Side-chain replacements in an antibody Fv against At4g17700

The target is At4g17700, an uncharacterized protein from Arabidopsis thaliana. The site considered here combines a helix near the start of the sequence with neighbouring loops and strands, and mixes charged and hydrophobic side chains. All structures and binding outcomes described here come from computation, not experiment.

Target sequence, possibly a single domain: MEEYEFLVRVREAGGFDIEHLMDTKPSSCVIGCREFDNNDDYNAHIVLFARMGIHKYNMIQGTNLQLSCVEKYNYRSPRVYSAFYITLIAKDPDACNSLVTFQTRVVEEGFNMTKLSCNIARPKPGPQENAALPRHSVDLEPVDVFYKGSLPEWPPEDAFNDNI

Starting Fv: VH: EVQLVESGGGVVQPGRSLRLSCSASGFTFSDYAMSWVRQAPGKGLEWVAYISYDGSNTYYPDSVKGRFTISRDNSKNTLFLQMDSLRPEDTGVYFCAREWDYEWFDYWGQGTPVTVSS VL: DIQMTQSPSSLSASVGDRVTITCRASQGIYDYLTWYQQTPGKAPKLLIYDASNLQTGVPSRFSGSGSGTDYTFTISSLQPEDIATYYCQQYYNLPYTFGQGTKLQIT

This is the structural model for those sequences.
């Protein structure tokens, strides 16, 4: 399969649920699927990106969703950027702590979070039939504990030096 | 500063060949995919070739497939477009463009003119 | 191939005016859309990617919005240096395709 044809199939699937495509992935494609594991060295970045997506959604929709856990993430890391498609469970305190499967896409340009963009942040479309904490989820700190200082900026503070 | 400088354009008769070059500086050329995009006089933009960062993947639209060949020399920071069996409709300004691997074109050269006429 | 149709093909406005250009795709493109500015005699310049994200160094008066097949480019307060032709481009699938362009002039 040509590399761009595989990428189109990933895009048609929305990027979040692509495990069924991985057996046809060309060796030249830099795409991975990961079950989330708190022991991974990269887990702090993924948790930060998950919180960014929830925060963006809350600000736009006027909601108060809270991160409960990350289920999985898919990534595409060509040489000059990384795109992350994160599937997570959020809790809604305003709906009797009901659980929502939530999706967010975060793009990291460069290294060390030099420029971040979040362009998808939403409850997973369709039925919430499996919105439950994973059996092996670890305790995550509440959002307010994680961000005891300033909220993250978009883009990074110096990206445009514009007055925002 | 990212710079892309095209050369090799000119006036040729139909059926002849030209080879365009694009010299890259100000960035790590071997990390980026590249494309050629053309613009006919007074007309819009048309993508004509793609090459991956290491040269292992190339793509073309049907309008030029089989006639145009994109290549690169990462040791010389140079992108090439070999244009064979040229037709009058290939007339235009040819830009090299840096892209984010099947994404957008973030830097463009100034272009080199190609005229195909009897 | 995905056809991109821009409207209007040309536009005149005064300094300080709000300018809006639209781009319609022949199928859904899931926000895989860029906007370019091409000043006369120069190369195109990327302004907006992913339908709504400003490229580094692009003034905040430029913005993009839309979804599905219908996308909009806006200049909130037109400046003299904004005289150019503007192009949308989809990068959802190959071949990459561009709108026909919108020529913007200042009265």
């Amino acid at each position: 399969m040509e590399e761009y044809e595989f990428l189109v199939r990933v895009r048609e699937a929305g990027g979040f649920d692509i495990e069924h495509l991985m057996d046809t992935k060309p060796s030249s494609c830099v795409i991975g699927c990961r079950e989330f594991d708190n022991n991974d060295d990269y887990n702090a970045h993924i948790v930060l990106f998950a919180r960014m997506g929830i925060h963006k959604y809350n600000m736009i929709q006027g909601t108060n969703l809270q991160l409960s856990c990350v289920e999985k993430y898919n990534y595409r890391s060509p040489r000059v950027y990384s795109a992350f498609y994160i599937t997570l469970i959020a809790k809604d305190p305003d709906a009797c702590n009901s659980l929502v499967t939530f999706q967010t896409r975060v793009v990291e340009e460069g290294f060390n979070m030099t420029k971040l963009s979040c362009n998808i942040a939403r409850p997973k479309p369709g039925p919430q039939e499996n919105a439950a904490l994973p059996r092996h989820s670890v305790d995550l700190e509440p959002v307010d504990v994680f961000y005891k200082g300033s909220l993250p900026e978009w883009p990074p503070e110096d990206a445009f030096n514009d007055n925002i | 500063e990212v710079q892309l400088v095209e050369s090799g354009g000119g006036v040729v008769q139909p059926g002849r060949s030209l080879r365009l070059s694009c010299s890259a500086s100000g960035f790590t050329f071997s990390d980026y995919a590249m494309s050629w995009v053309r613009q006919a006089p007074g007309k819009g933009l048309e993508w004509v070739a793609y090459i991956s960062y290491d040269g292992s993947n190339t793509y073309y639209p049907d309008s030029v497939k089989g006639r145009f060949t994109i290549s690169r020399d990462n040791s010389k920071n140079t992108l090439f477009l070999q244009m064979d069996s040229l037709r009058p409709e290939d007339t235009g300004v040819y830009f090299c463009a840096r892209e984010w691997d099947y994404e957008w074109f973030d830097y463009w050269g100034q272009g080199t003119p190609v005229t195909v006429s009897s | 191939d995905i056809q991109m149709t821009q409207s209007p093909s040309s536009l005149s406005a005064s300094v300080g005016d709000r300018v809006t250009i639209t781009c319609r795709a022949s199928q859904g493109i899931y926000d895989y859309l860029t906007w370019y500015q091409q000043t006369p005699g120069k190369a195109p310049k990327l302004l907006i990617y992913d339908a709504s994200n400003l490229q580094t160094g692009v003034p905040s008066r430029f913005s993009g919005s839309g979804s599905g097949t219908d996308y909009t480019f806006t200049i909130s307060s037109l400046q003299p240096e904004d005289i150019a032709t503007y192009y949308c481009q989809q990068y959802y699938n190959l071949p990459y395709t561009f709108g026909q362009g919108t020529k913007l002039q200042i009265t």

HC and LC mark the antibody's heavy and light chains, residues without a prefix belong to the target, and numbering is sequential along each chain. Initially, HC Tyr102 lies against Glu3, Tyr4 and Leu7 of the helix, while LC Leu94 meets Tyr4 and LC Tyr32 meets Arg11. HC Asp31, HC Asp101 and HC Glu103 pair with target arginines. Each trial is compared with the baseline, the best design so far, beginning with this Fv.

The first trial, HC Tyr32→Ile/HC Trp100→Leu/LC Asn93→Trp, sends computed binding sharply down. The original residues touch Val80, the Tyr81 and Glu109 patch, and Val8, respectively. Shrinking two aromatics may leave gaps, and the new tryptophan may crowd the helix, but the variant cannot be placed reliably, so the cause is unresolved.

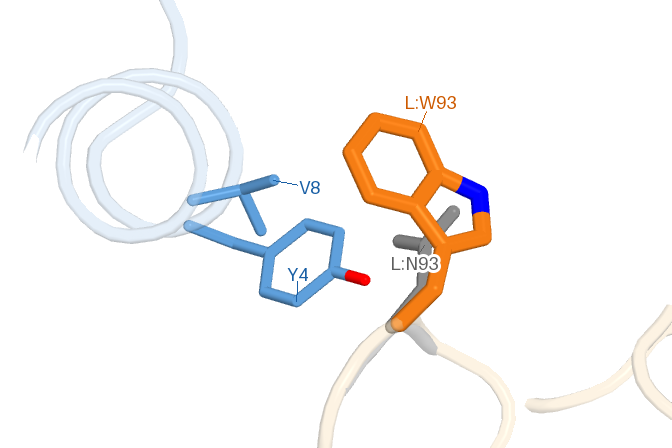
LC Asn93→Trp near Tyr4 and Val8, with the old binder overlaid on the new pose, the old side chain gray, the new orange and target residues blue. Only one of the repeated predictions is pictured each time, with dashes for its possible hydrogen bonds; the text counts only contacts that most of the models share.

With HC Trp104→Tyr/LC Tyr91→Trp, computed binding is about the same. Neither residue at HC 104 has a steady target partner. LC Trp91 keeps the backbone hydrogen bond to Arg11 and adds packing against it, but the pose shifts and HC Glu103 loses its salt bridge to that arginine. Gains and losses may cancel, and the baseline stays.

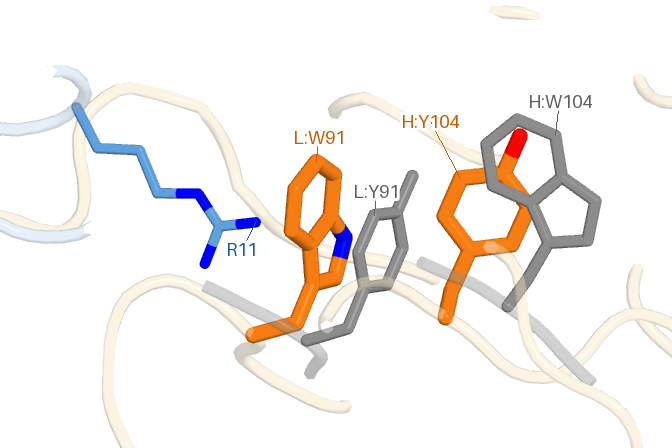
LC Tyr91→Trp and HC Trp104→Tyr, shown with Arg11.

The variant HC Asp101→Met/HC Tyr102→Met/LC Asn93→Arg is far less likely to bind, by the model. It removes the carboxylate that pairs with Arg76 and the ring lying along the helix, and puts a positive charge where LC Asn93 touches Val8. Any of these could be costly, but no dependable pose emerges to distinguish them.

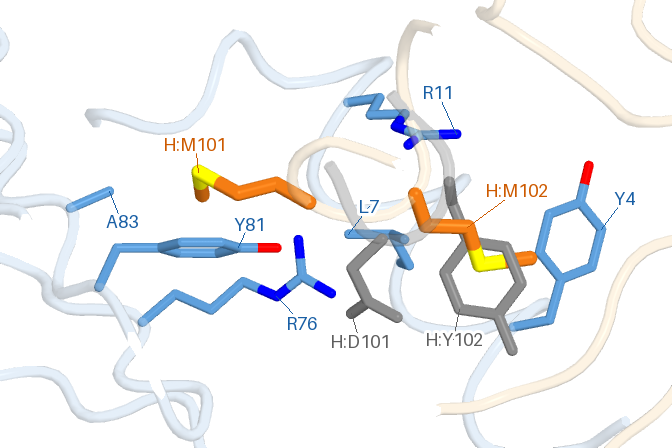
HC Asp101→Met and HC Tyr102→Met among Tyr4, Leu7, Arg11 and Arg76, with the old binder overlaid on the new pose.

HC Ser52→Lys/LC Gln55→Glu/LC Tyr96→Trp leaves computed binding essentially level and is not kept. The lysine reaches Glu3 to form a salt bridge where serine has no stable contact, while neither LC position engages the target. Elsewhere, the bridges from HC Glu103 to Arg76 and LC Asp50 to Arg105 disappear, perhaps offsetting the gain.

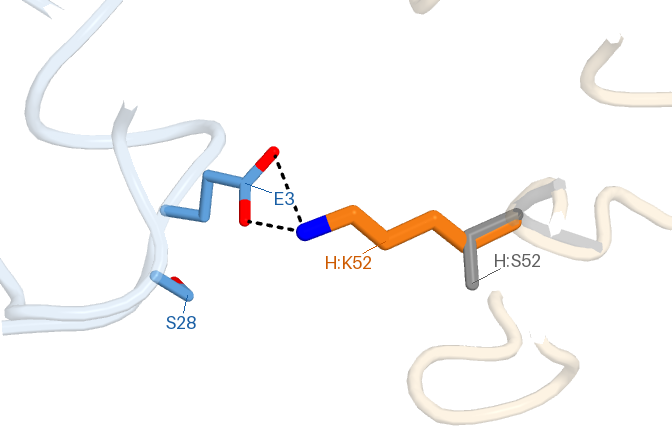
HC Ser52→Lys beside Glu3 and Ser28, with the old binder overlaid on the new pose.

With HC Ser52→Lys/LC Asn53→Thr/LC Gln55→Glu, computed binding goes up, and all three replacements enter the baseline. HC Lys52 again pairs with Glu3, now without the losses elsewhere, making this bridge a plausible contributor. The edited LC positions have no steady target partners, so their contacts do not explain the difference from the previous trial.

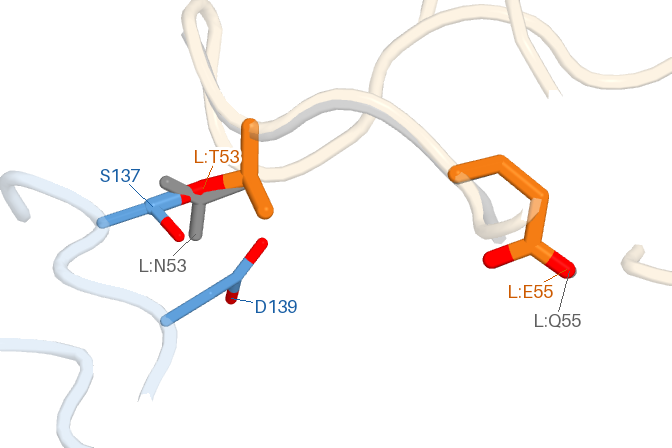
LC Asn53→Thr and LC Gln55→Glu near Ser137 and Asp139, with the old binder overlaid on the new pose.

The trial of HC Asn57→Arg/HC Pro61→Ala/LC Thr53→Asn makes little difference to computed binding. HC Arg57 trades glancing contact with Glu2 and Glu3 for a hydrogen bond to Ser28, LC Asn53 only grazes the target, and framework position HC 61 remains unengaged. LC Asp50 loses a salt bridge it makes to Arg135 in the baseline, which is retained.

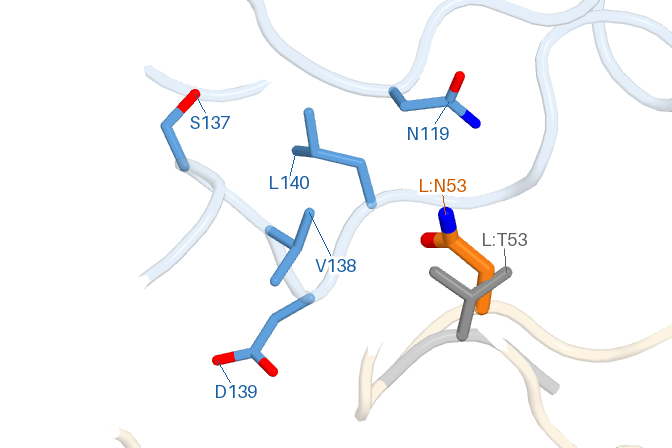
LC Thr53→Asn with Asn119, Val138 and Leu140.

For HC Tyr32→Trp/LC Tyr30→Arg/LC Asp31→Ser, computed binding scarcely moves, and the baseline stands. HC Trp32 covers Val80 as tyrosine does, suggesting that either ring serves. LC Arg30 exchanges contact with Ala132 for hydrogen bonds to Arg11, Glu12 and Arg135. Against this, LC Ser31 gives up Pro134, and LC Asp50 loses its bridge to Arg135.

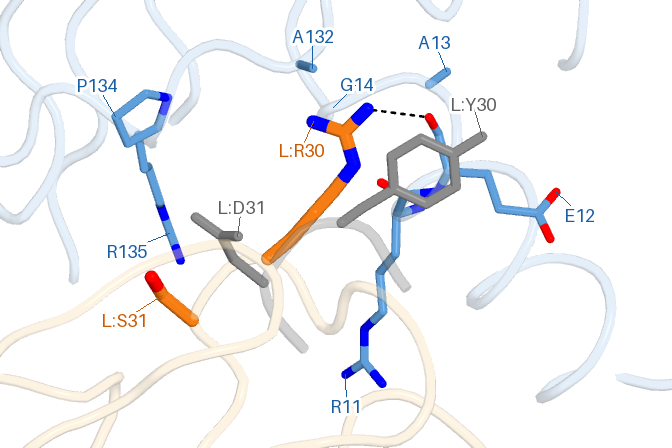
LC Tyr30→Arg and LC Asp31→Ser with Arg11, Glu12, Ala132, Pro134 and Arg135.

The design carrying HC Asn57→Arg/HC Trp100→Arg is expected to be a stronger binder and becomes the baseline. Whereas tryptophan simply rests against Tyr81 and Glu109, HC Arg100 lies along Val80 and Tyr81 and forms a salt bridge with Glu109. Its aliphatic stem and charged tip suit a hydrophobic patch bordered by an acid. HC Arg57 only skims the target, so HC Arg100 is the likelier contributor, although it is not tested alone.

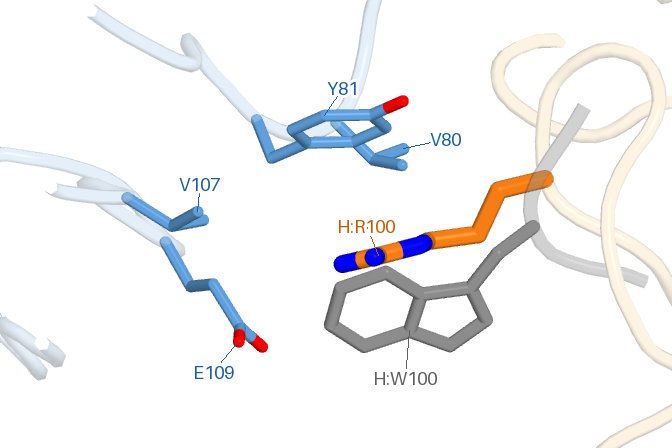
HC Trp100→Arg with Val80, Tyr81, Val107 and Glu109.

After HC Tyr102→Met/LC Asp31→Glu/LC Asp50→Asn/LC Asn93→Val, computed binding goes down. Methionine preserves contact with Tyr4 and Leu7 but loses the tyrosine's packing and hydrogen bond with Glu3. LC Val93 still meets Val8, and LC Glu31 gains a bridge to Arg135. Losing the phenol, or the charge at LC 50 near target arginines, may outweigh that gain.

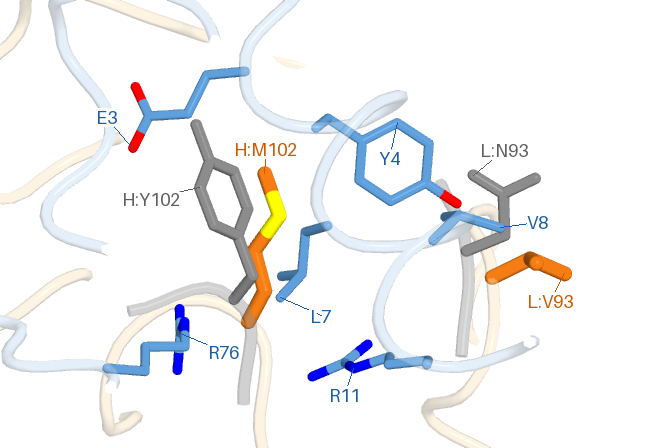
HC Tyr102→Met and LC Asn93→Val with Glu3, Tyr4, Leu7, Val8 and Arg11.

HC Thr58→Lys/HC Pro61→Ala leaves computed binding about where it is, and the pair is set aside. Neither position holds a stable contact with the target before or after, consistent with the neutral result.

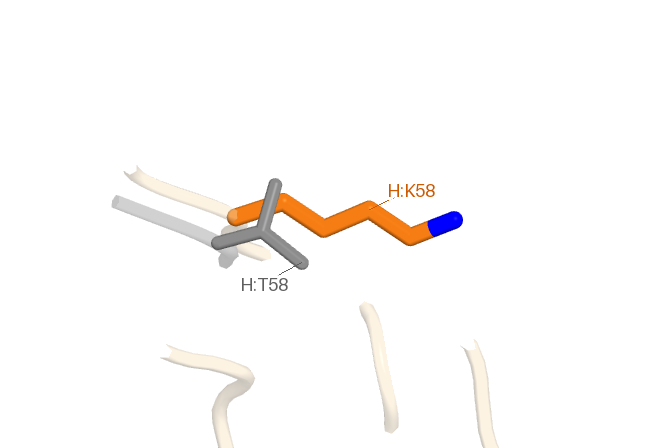
HC Thr58→Lys, with no target residue close enough to draw.

Combining HC Tyr53→Asp/LC Asp31→His/LC Leu94→Val makes the Fv much less likely to bind, by the model. In the baseline, HC Tyr53 rests on Arg79 and LC Leu94 on Tyr4, while LC Asp31 is peripheral. Shorter side chains may forfeit both packing contacts, although the new pose is too uncertain to confirm this.

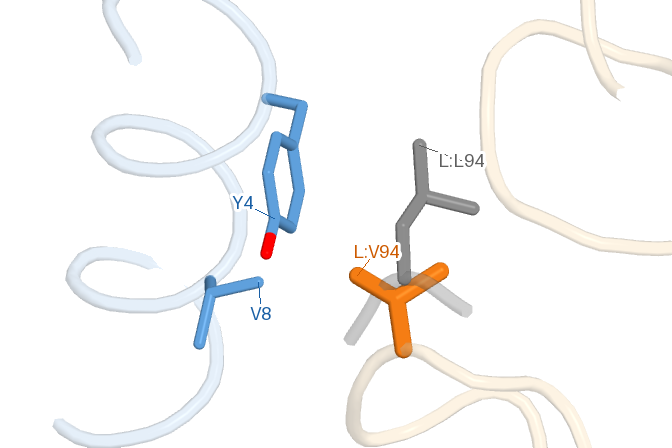
LC Leu94→Val beside Tyr4 and Val8.

With HC Arg57→Asn/HC Thr58→Lys/HC Pro61→Ala/LC Thr53→Tyr, computed binding goes up slightly, and all four are carried forward. Unlike threonine, LC Tyr53 reaches the target, lying against Asn119 and His136 and hydrogen bonding to the Asn119 backbone. HC 57 remains marginal and the other HC replacements are neutral as a pair, which points to the tyrosine without isolating it.

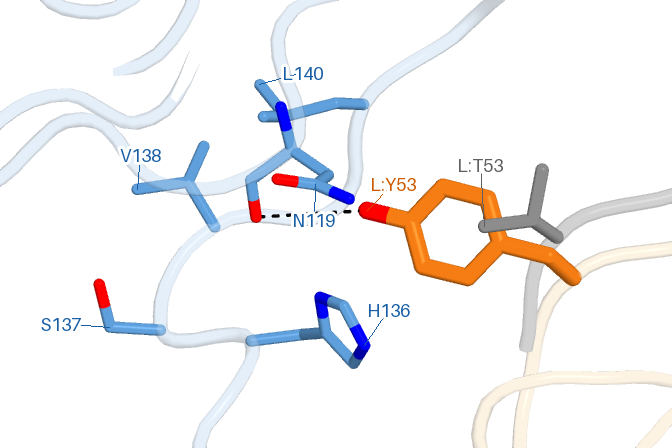
LC Thr53→Tyr with Asn119, His136 and neighbouring target residues.

The single replacement LC Tyr32→Gln is expected to give a weaker binder and is discarded. Glutamine still touches Arg11, and some contacts appear elsewhere, so the contacts alone do not explain the decline. An aromatic face probably suits the arginine better than an amide does, perhaps through a cation–π interaction.

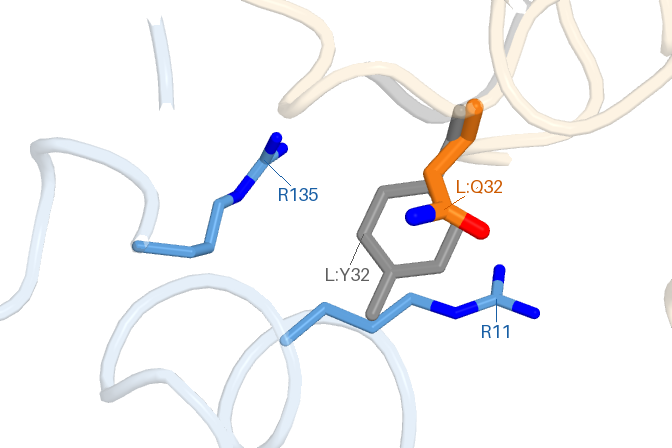
LC Tyr32→Gln with Arg11 and Arg135.

Under LC Asp50→Leu/LC Leu94→Ile, computed binding goes down steeply. LC Leu50 touches Asn119 but cannot keep the salt bridge to Arg135, and the β-branched LC Ile94 loses steady contact with Tyr4. Hydrogen bonds from HC Lys52 to Ser28 and HC Tyr59 to Glu2 also vanish. Either replacement, or both, could be responsible.

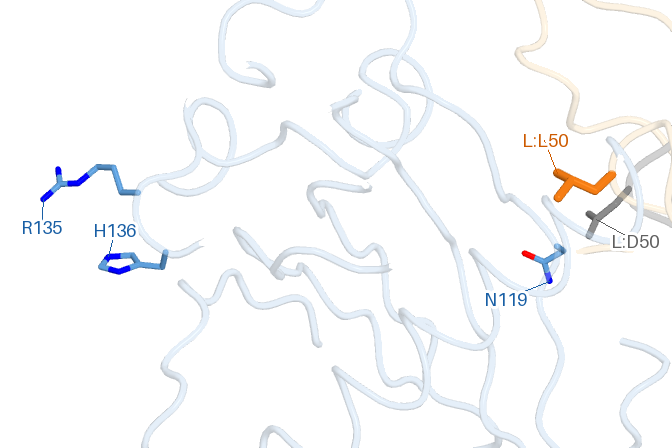
LC Asp50→Leu with Asn119, Arg135 and His136.

The best design overall carries HC Ser52→Lys/HC Thr58→Lys/HC Pro61→Ala/HC Trp100→Arg/LC Asn53→Tyr/LC Gln55→Glu. It is expected to be a far stronger binder than the starting Fv, and its interface is predicted with moderate confidence.

Its sequence: VH: EVQLVESGGGVVQPGRSLRLSCSASGFTFSDYAMSWVRQAPGKGLEWVAYIKYDGSNKYYADSVKGRFTISRDNSKNTLFLQMDSLRPEDTGVYFCARERDYEWFDYWGQGTPVTVSS VL: DIQMTQSPSSLSASVGDRVTITCRASQGIYDYLTWYQQTPGKAPKLLIYDASYLETGVPSRFSGSGSGTDYTFTISSLQPEDIATYYCQQYYNLPYTFGQGTKLQIT

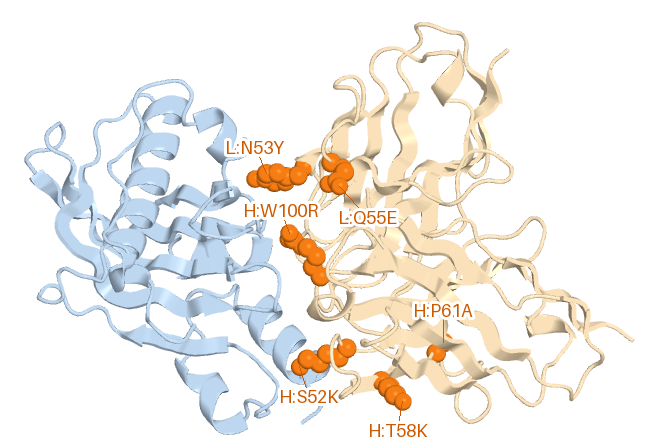
The final complex, with the target pale blue, the binder pale orange and side chains that differ from the start as orange spheres.

The predictions favor a binder that matches this site's charges locally. Basic side chains at HC 52 and HC 100 face Glu3 and Glu109, while acids at HC 31, HC 101, HC 103 and LC 50 meet Arg79, Arg76 and Arg135. Along the helix they favor tyrosines at HC 102 and LC 32 and leucine at LC 94, with backbone hydrogen bonds from LC 91 and LC 92 holding Arg11. Aromatics at HC 32 and HC 53 cover Val80 and Arg79, and tyrosine at LC 53 may add a little. The clearest change to avoid is replacing the LC 32 ring with glutamine. On the less direct evidence of combined replacements, the predictions also disfavor methionine at HC 102, a neutral residue at LC 50, β-branching at LC 94, and loss of the rings at HC 32 and HC 53.